The target is the ribosomal protein S18 acetylase RimI-like enzyme.

Target sequence: MTEVPLPLTVRDLTADDLPVCGWAGSGVPRGLDRAARGEADYLVVCGPSGLPLATGGVDWTKHPDAGELYQLHVHELVRSAGVGTVLIAALEQRIRDRGRDRAELGVDVQEPRPQRLYERLGYTAYGSEQVGWDQLQPDGSHRPYTTTATLLRKPLR

Starting minibinder sequence: MRKITRQDLEKFKENLKEEAKKNEDPEIFLESAEVLEFFYENGKITFEELVKRYKKIIKEYRKKQ

Co-folded model of the target and the binder:
Amino acid sequence: MTEVPLPLTVRDLTADDLPVCGWAGSGVPRGLDRAARGEADYLVVCGPSGLPLATGGVDWTKHPDAGELYQLHVHELVRSAGVGTVLIAALEQRIRDRGRDRAELGVDVQEPRPQRLYERLGYTAYGSEQVGWDQLQPDGSHRPYTTTATLLRKPLR
Amino acid sequence: MRKITRQDLEKFKENLKEEAKKNEDPEIFLESAEVLEFFYENGKITFEELVKRYKKIIKEYRKKQ
Repeated sequence: MTEVPLPLTVRDLTADDLPVCGWAGSGVPRGLDRAARGEADYLVVCGPSGLPLATGGVDWTKHPDAGELYQLHVHELVRSAGVGTVLIAALEQRIRDRGRDRAELGVDVQEPRPQRLYERLGYTAYGSEQVGWDQLQPDGSHRPYTTTATLLRKPLR
Repeated sequence: MRKITRQDLEKFKENLKEEAKKNEDPEIFLESAEVLEFFYENGKITFEELVKRYKKIIKEYRKKQ
């Protein structure tokens, strides 16, 4: 069966992307820095004109035999249309290229919507952990947020 | 309730292009519409989903105006 070409390209995030990735949040500039230090790969999925429509990283530092997918964002206008699948497949390929045999990720139990997608893509829940971060408030201050993350993993070949 | 036709879809697309010409920040909306149309043409989403998405794109674009 011949694959149908997609109008999407996937590449490493660059500094030139930052002005057009504000919709993906403040983690993108940090992802660029982490990629420069070799701690992560950070990718963009671009439409036909080269405009980023999805962003996401794989963290190399938490599991020596895996990559942890993190900061996965698809622009609201193209969510649930297959763009996220393209991003995840590209990140999984980066894990394989690095010689690791497993992908990892966590899903906030309070925001569980993506879990069905991950399960369709071959991820299996295997545990949970307490996680937390400071959430930016409307007044510019930060407030501690804690939650439980469901841990999912997928063997890669 | 009236069925959405291909002619209706073309009108939604034309309207989005015309509104985009009047704006300083049209690119993400036009790009999104093109990607979704491609997914429809290649069987990744249904016609009904494409129509729903075009309506959402136009709605979100108008909110930013």

Every structure and outcome here is a computational prediction, not a laboratory measurement.

Q: The binder's E31 sits in helix 2, with unknown contacts because the starting design has no reliable placement on the target. Is predicted binding better after E31G, or not?

A: Not. It's worse, and the placement stays uncertain. Glycine's flexibility may destabilize the helix.

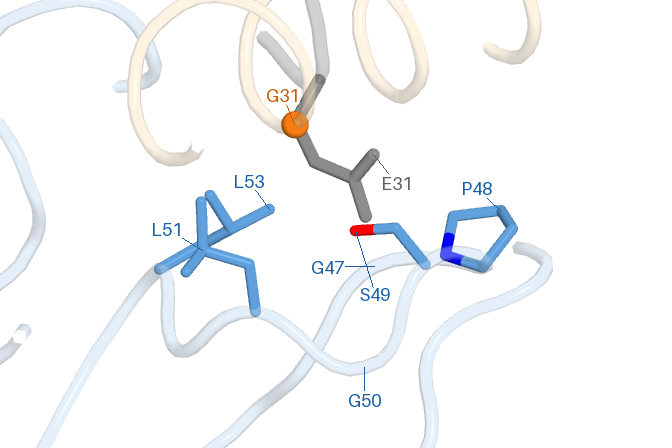
E31G is shown near target G47 to L51, with the old side chain in gray, the new residue in orange and target residues in blue. The close-ups each come from a single predicted structure, whose polar contacts are dashed; only those that persist from model to model count as bonds in the text.

Q: Does the variant combining F29K in helix 2 with R53Q and K56H in helix 3 enhance binding?

A: No, it reduces predicted binding. There is still no trustworthy docked structure, so contacts cannot explain the loss.

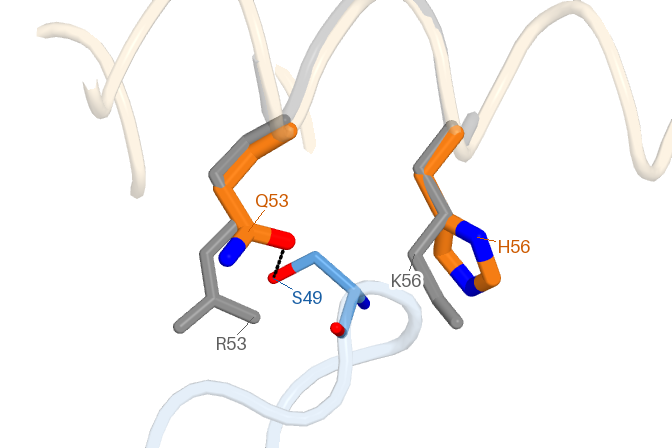
R53Q and K56H appear with target S49, with the old binder overlaid on the new pose.

Q: What does I28N, in helix 2, do to affinity for the target?

A: It lowers the computed affinity. The binding mode remains unresolved, but asparagine is more polar than isoleucine and a poorer helix former, and either could matter.

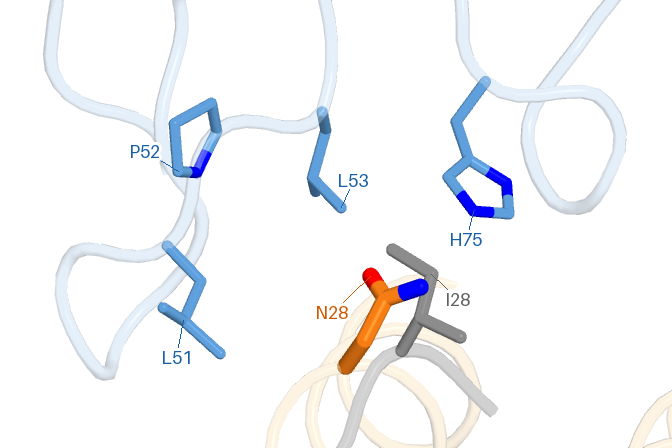
I28N is shown beside target L51, P52, L53 and H75.

Q: What's the binding outcome of E34D and L36R in helix 2, together with K56D in helix 3?

A: A predicted reduction, again without dependable contacts. Two new aspartates and the loss of a leucine might make the helices less stable.

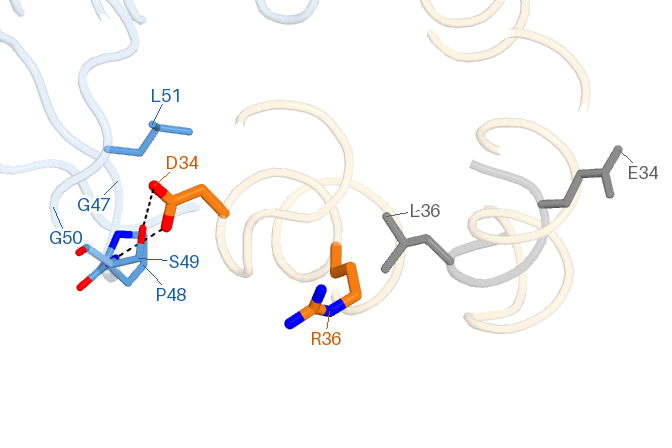
L36R and E34D appear with target G47 to L51, with the old binder overlaid on the new pose.

Q: Could F38Y, which adds a hydroxyl to a ring in helix 2, weaken the interaction?

A: Unlikely; it is predicted to stay similar. The binder does now settle into a defined position, where Y38 lies along target V4, P5, L6 and P7 and hydrogen bonds to the backbone of the first three. These contacts bring no clear gain, so the starting design remains the parent sequence.

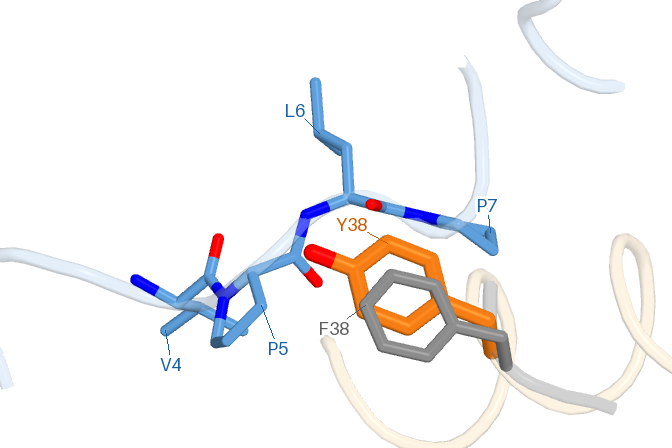
F38Y is shown against target V4 to P7.

Q: Is binding better after combining F38Y with E27L in helix 2 and K56F in helix 3, or not?

A: Better, yes, by a large predicted margin, and this becomes the parent sequence. L27 grazes target S49 and L51, Y38 rests along target V4 to P7, and F56 leans on target E76 and L77. Since F38Y alone changes little, the gain probably needs one or both of the other substitutions. Each trades a charge for a hydrophobic side chain near a target leucine.

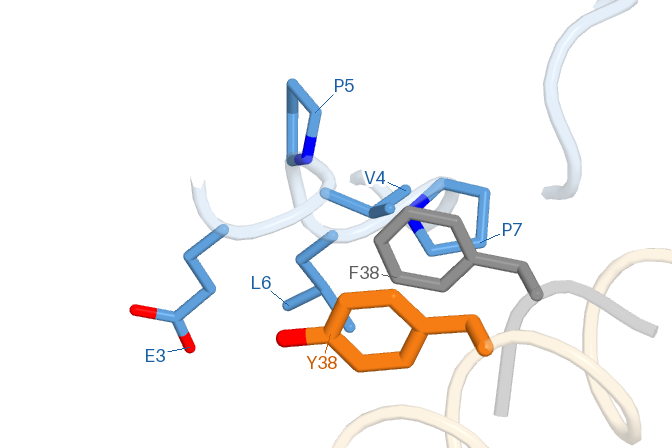
F38Y is shown alongside target E3 to P7.

Q: The binder's V35 meets target L8 and V78, Y38 covers target V4 to P7, and I57 in helix 3 touches target L77. Does the V35Y, Y38S and I57W variant enhance binding?

A: No, it sharply reduces predicted binding, and the binder loses its defined position. Large rings at 35 and 57 may crowd the interface, though their effects cannot be separated from that of Y38S.

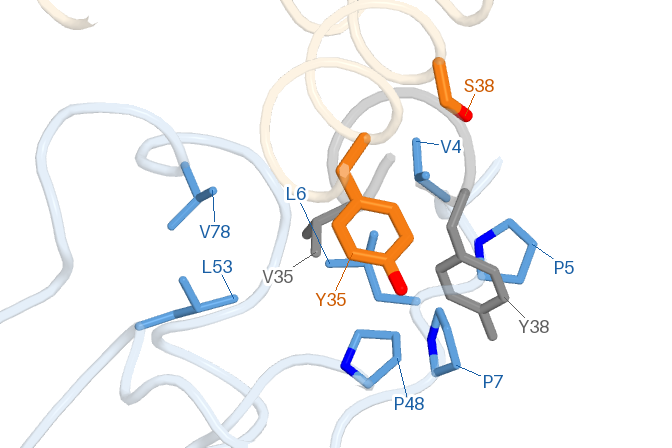
V35Y and Y38S appear with target V4 to P7, P48, L53 and V78.

Q: With the binder's V35 resting against target L8 and V78, what does V35I alone do to affinity?

A: It leaves predicted affinity about unchanged and is not kept. I35 holds on to target L8 but loses V78, while the binder's I28 picks up target L53. One extra methyl group seems to fit without helping.

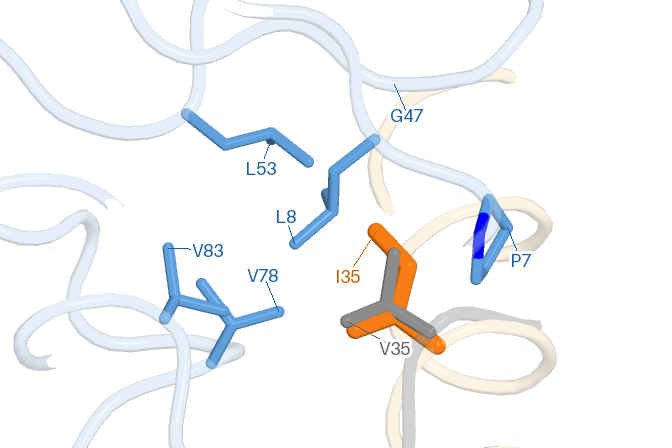
V35I is shown among target residues including L8, L53 and V78.

Q: The binder's L27 only brushes target S49 and L51, and its R53 skims target R79. What's the binding outcome of L27F with R53K?

A: A predicted reduction. K53 hydrogen bonds to the backbone of target R79 and the binder's F39 reaches target V83, but F27 finds no lasting contact. That makes the ring at 27 the likelier cause.

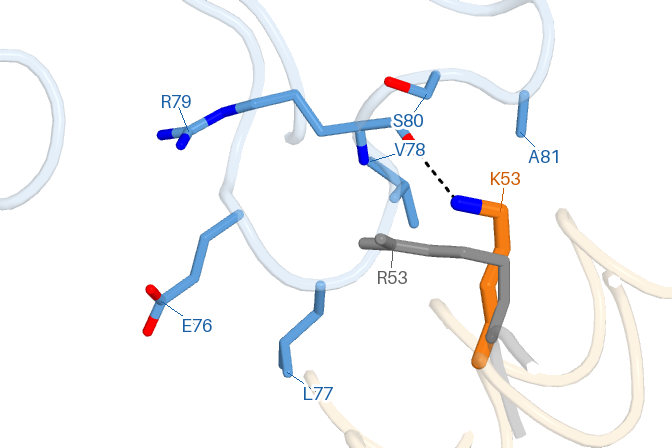
R53K is shown beside target E76 to A81.

Q: The binder's E60, in helix 3, touches target L77 and sits near the like-charged target E76, while L27 grazes target S49 and L51. Could L27Y with E60K weaken the interaction?

A: Yes, it is predicted to weaken it greatly, leaving no reliable placement. Lysine ought to relieve the repulsion, so any such benefit is presumably outweighed by the tyrosine or by another cost of replacing E60.

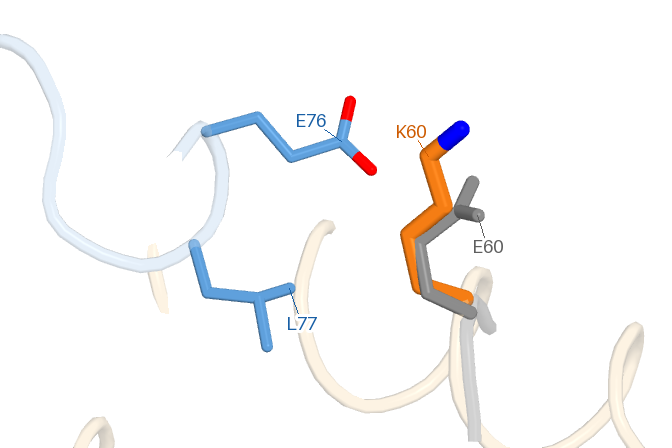
E60K is shown next to target E76 and L77.

Q: The binder's I57 and E60 both contact target L77. Is binding better after I57P and E60Q, or not?

A: Not. It's far worse in the prediction, and the docking becomes uncertain. Proline cannot donate a backbone hydrogen bond and probably disrupts helix 3, obscuring any effect of neutralizing E60.

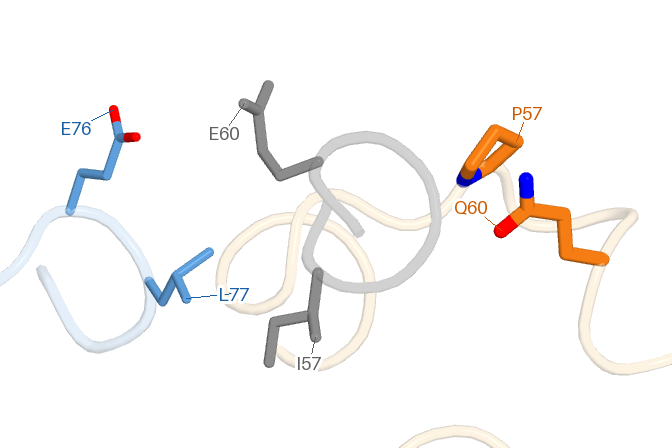
E60Q and I57P appear by target E76 and L77, with the variant overlaid on the earlier design's pose.

Q: In helix 2, S32 sits against target L77, and L27 lightly meets target S49 and L51. Does the L27M and S32M variant enhance binding?

A: No, predicted binding falls steeply and no clear binding mode survives. Methionine may be too long for the space that serine occupies, although L27M could also contribute.

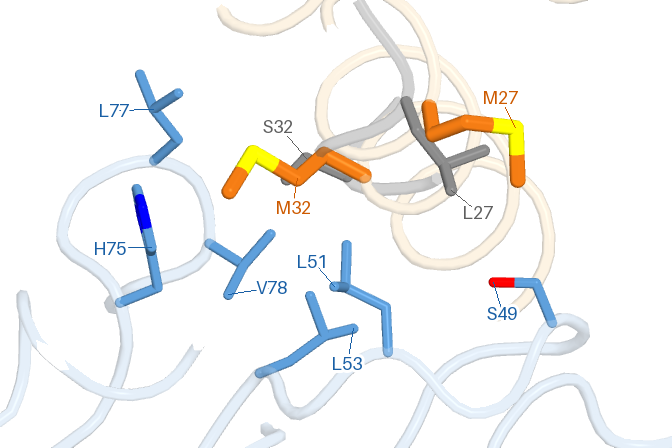
S32M and L27M appear with target residues including S49, L51 and L77.

Q: The binder's E31 lies against target G47, P48 and S49, hydrogen bonding to that serine's backbone and side chain. Y38 covers target V4 to P7, and F56 meets target E76 and L77. What do E31L, Y38F and F56V do to affinity?

A: They lower the computed affinity greatly and leave the placement unresolved. Leucine cannot make the glutamate's hydrogen bonds, and valine offers less surface than phenylalanine. Both are plausible costs, but neither is isolated here.

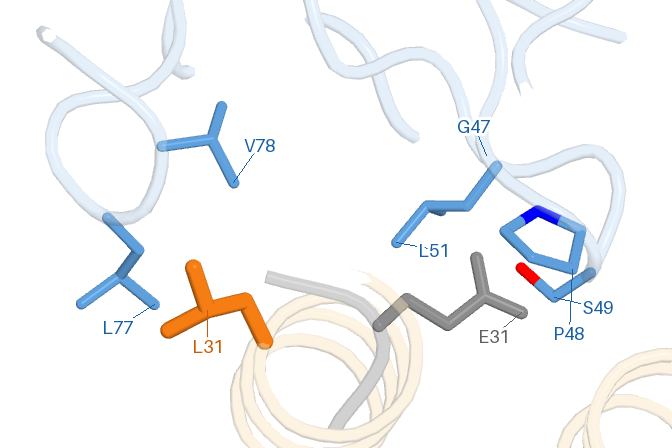
E31L is shown with target residues including G47, P48 and S49.

Q: What's the binding outcome of E31D, which shortens the side chain facing target G47 to S49 but keeps its charge?

A: A predicted improvement, and D31 joins the parent sequence. It retains the same contacts, including the hydrogen bonds to target S49. Meanwhile, the binder's I28 gains target L53 and its E34 gains target P48. The shorter acid may let helix 2 sit closer to this loop.

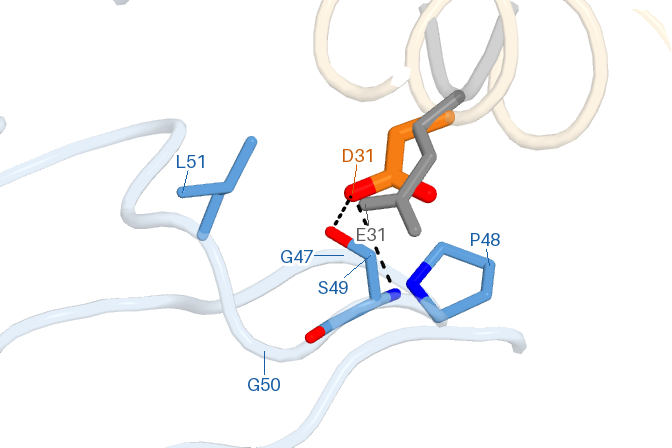
E31D is shown against the target loop from G47 to L51.

Q: The binder's S32 contacts target L77, while its L36 only skims target L77, V78 and A81. Could S32A with L36I weaken the interaction?

A: Unlikely; modelled binding stays similar, and the parent sequence stands. A32 still meets target L77, and I36 brushes target L77 and A81. The binder's I45 and I57 lose contact with target A81 and L77, respectively. Small size may matter more than a hydroxyl at 32.

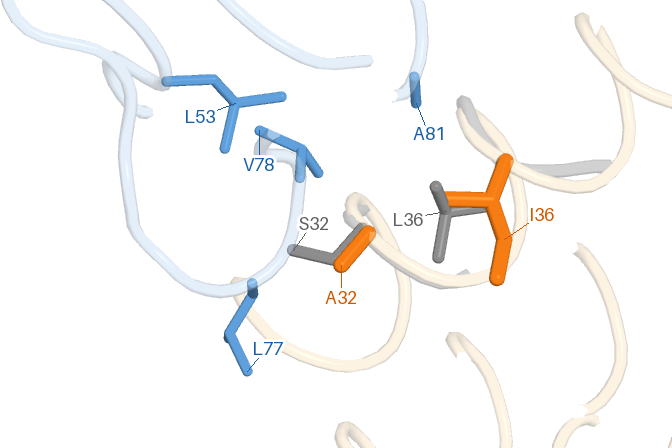
S32A and L36I appear with target L53, L77, V78 and A81.

Q: The binder's Y38 spans target V4 to P7, and its R53 now hydrogen bonds to the backbone of target R79. Is binding better after Y38A and R53K, or not?

A: Better, yes, according to the prediction, and both are carried forward. A38 touches only target L6 and P7, while K53 keeps the hydrogen bond and adds target A81. The binder's L36 gains firmer contact with target V78, and its F39 gains target L6 and V83. Removing the ring may let these neighbors settle in, but F39 also reaches V83 in the earlier variant containing R53K, so the credit may be shared.

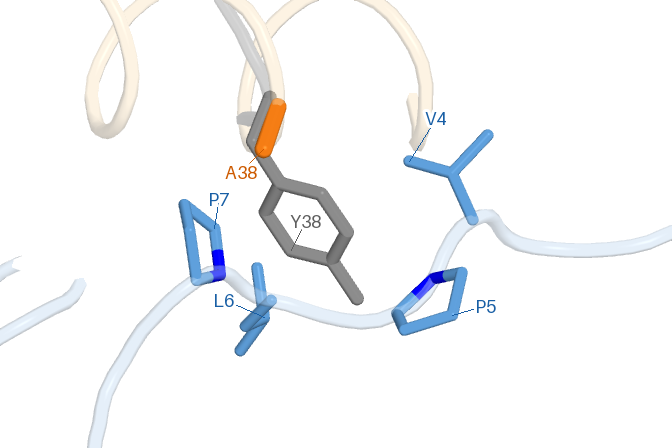
Y38A is shown beside target V4 to P7.

Q: In helix 2, E34 touches target P48 and E41 touches target V4. Does the E34I and E41L variant enhance binding?

A: Yes, it enhances predicted binding and becomes the parent sequence. I34 bridges target P7 and P48, and L41 stays on target V4, joined by the binder's N42, although A38 loses target L6. Proline and valine side chains offer a carboxylate no partner, so hydrophobic replacements probably suit them better. Which substitution matters more is unknown.

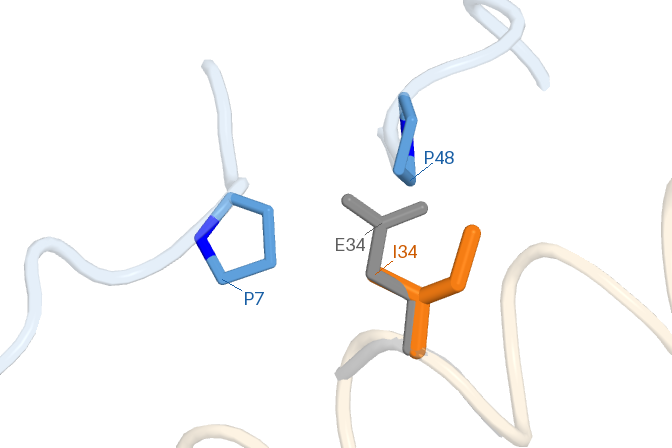
E34I is shown with target P7 and P48.

Q: The binder's L36 rests on target V78, and its I57 on target L77. What do L36W and I57K do to affinity?

A: They lower predicted affinity sharply. W36 hydrogen bonds to the backbone of target L77 and contacts target V78, S80 and A81, while K57 still reaches L77. However, the binder's V35 trades target L8 for V78, and its F39 loses target L6 and L8. The tryptophan may pry helix 2 away from those leucines, and the new charge at 57 may add to the cost.

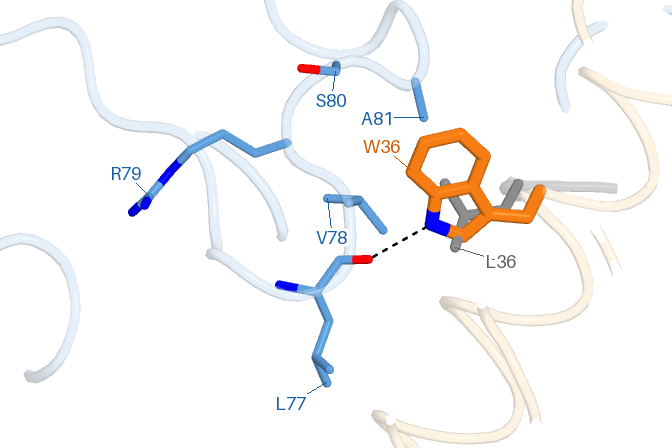
L36W is shown beside target L77 to A81.

Q: The binder's I28 nestles among target L51, L53, H75 and L77, V35 meets target L8, and F56 touches target E76 and L77. What's the binding outcome of I28Y, V35W and F56Y?

A: A large predicted reduction, despite new contacts. Y28 hydrogen bonds to target W23 and the backbone of target V20 and P52. W35 spreads across target L6 to L8, V78, A81 and V83, and Y56 hydrogen bonds to target E76. Yet the binder's L27, I34 and L36 lose target S49, P7 and V78, respectively. The bulkier rings plausibly shift helix 2 out of a better fit.

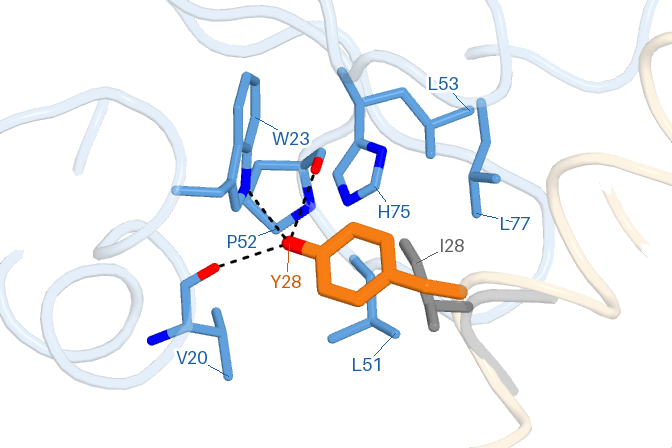
I28Y is shown among target residues including V20, W23, P52 and H75.

The best design overall is the variant that adds E34I and E41L, and it is predicted to bind far better than the starting design. In all, it carries E27L, E31D, E34I, F38A, E41L, R53K and K56F.

Final sequence: MRKITRQDLEKFKENLKEEAKKNEDPLIFLDSAIVLEAFYLNGKITFEELVKKYKFIIKEYRKKQ

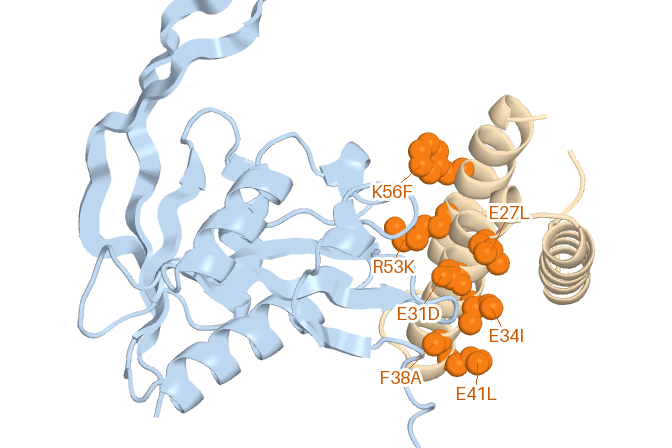
The final complex shows the target in pale blue and the binder in pale orange, with side chains that differ from the start as orange spheres.

The predictions favor a largely hydrophobic face on helix 2, supported by helix 3, laid across three stretches of the target: E3 to L8, G47 to L53 and H75 to V83. Along the first, the binder's I34, V35, F39 and L41 supply nonpolar surface, and alanine is enough at 38. Target L77 is a hub, surrounded by the binder's I28, F29, F56, I57 and E60 and a small residue at 32. The binder's L36 covers target V78 next door, and leucine is the best-supported choice at 27.

The favored polar contacts reach target loops. Aspartate at binder position 31 hydrogen bonds to target S49, and E31D is the only substitution that improves predicted binding on its own. The binder's N42 and K53 engage the backbone of target V4 and R79, respectively.

The predictions disfavor glycine at binder position 31 and asparagine at 28. With less certainty, because these substitutions come in combinations, they also argue against aromatic rings at 27, 28, 35 and 36, a long side chain at 32, and proline, tryptophan or lysine at 57. This surface appears to prefer modest side chains that let the whole helix sit close over large ones that gain contacts at their neighbors' expense.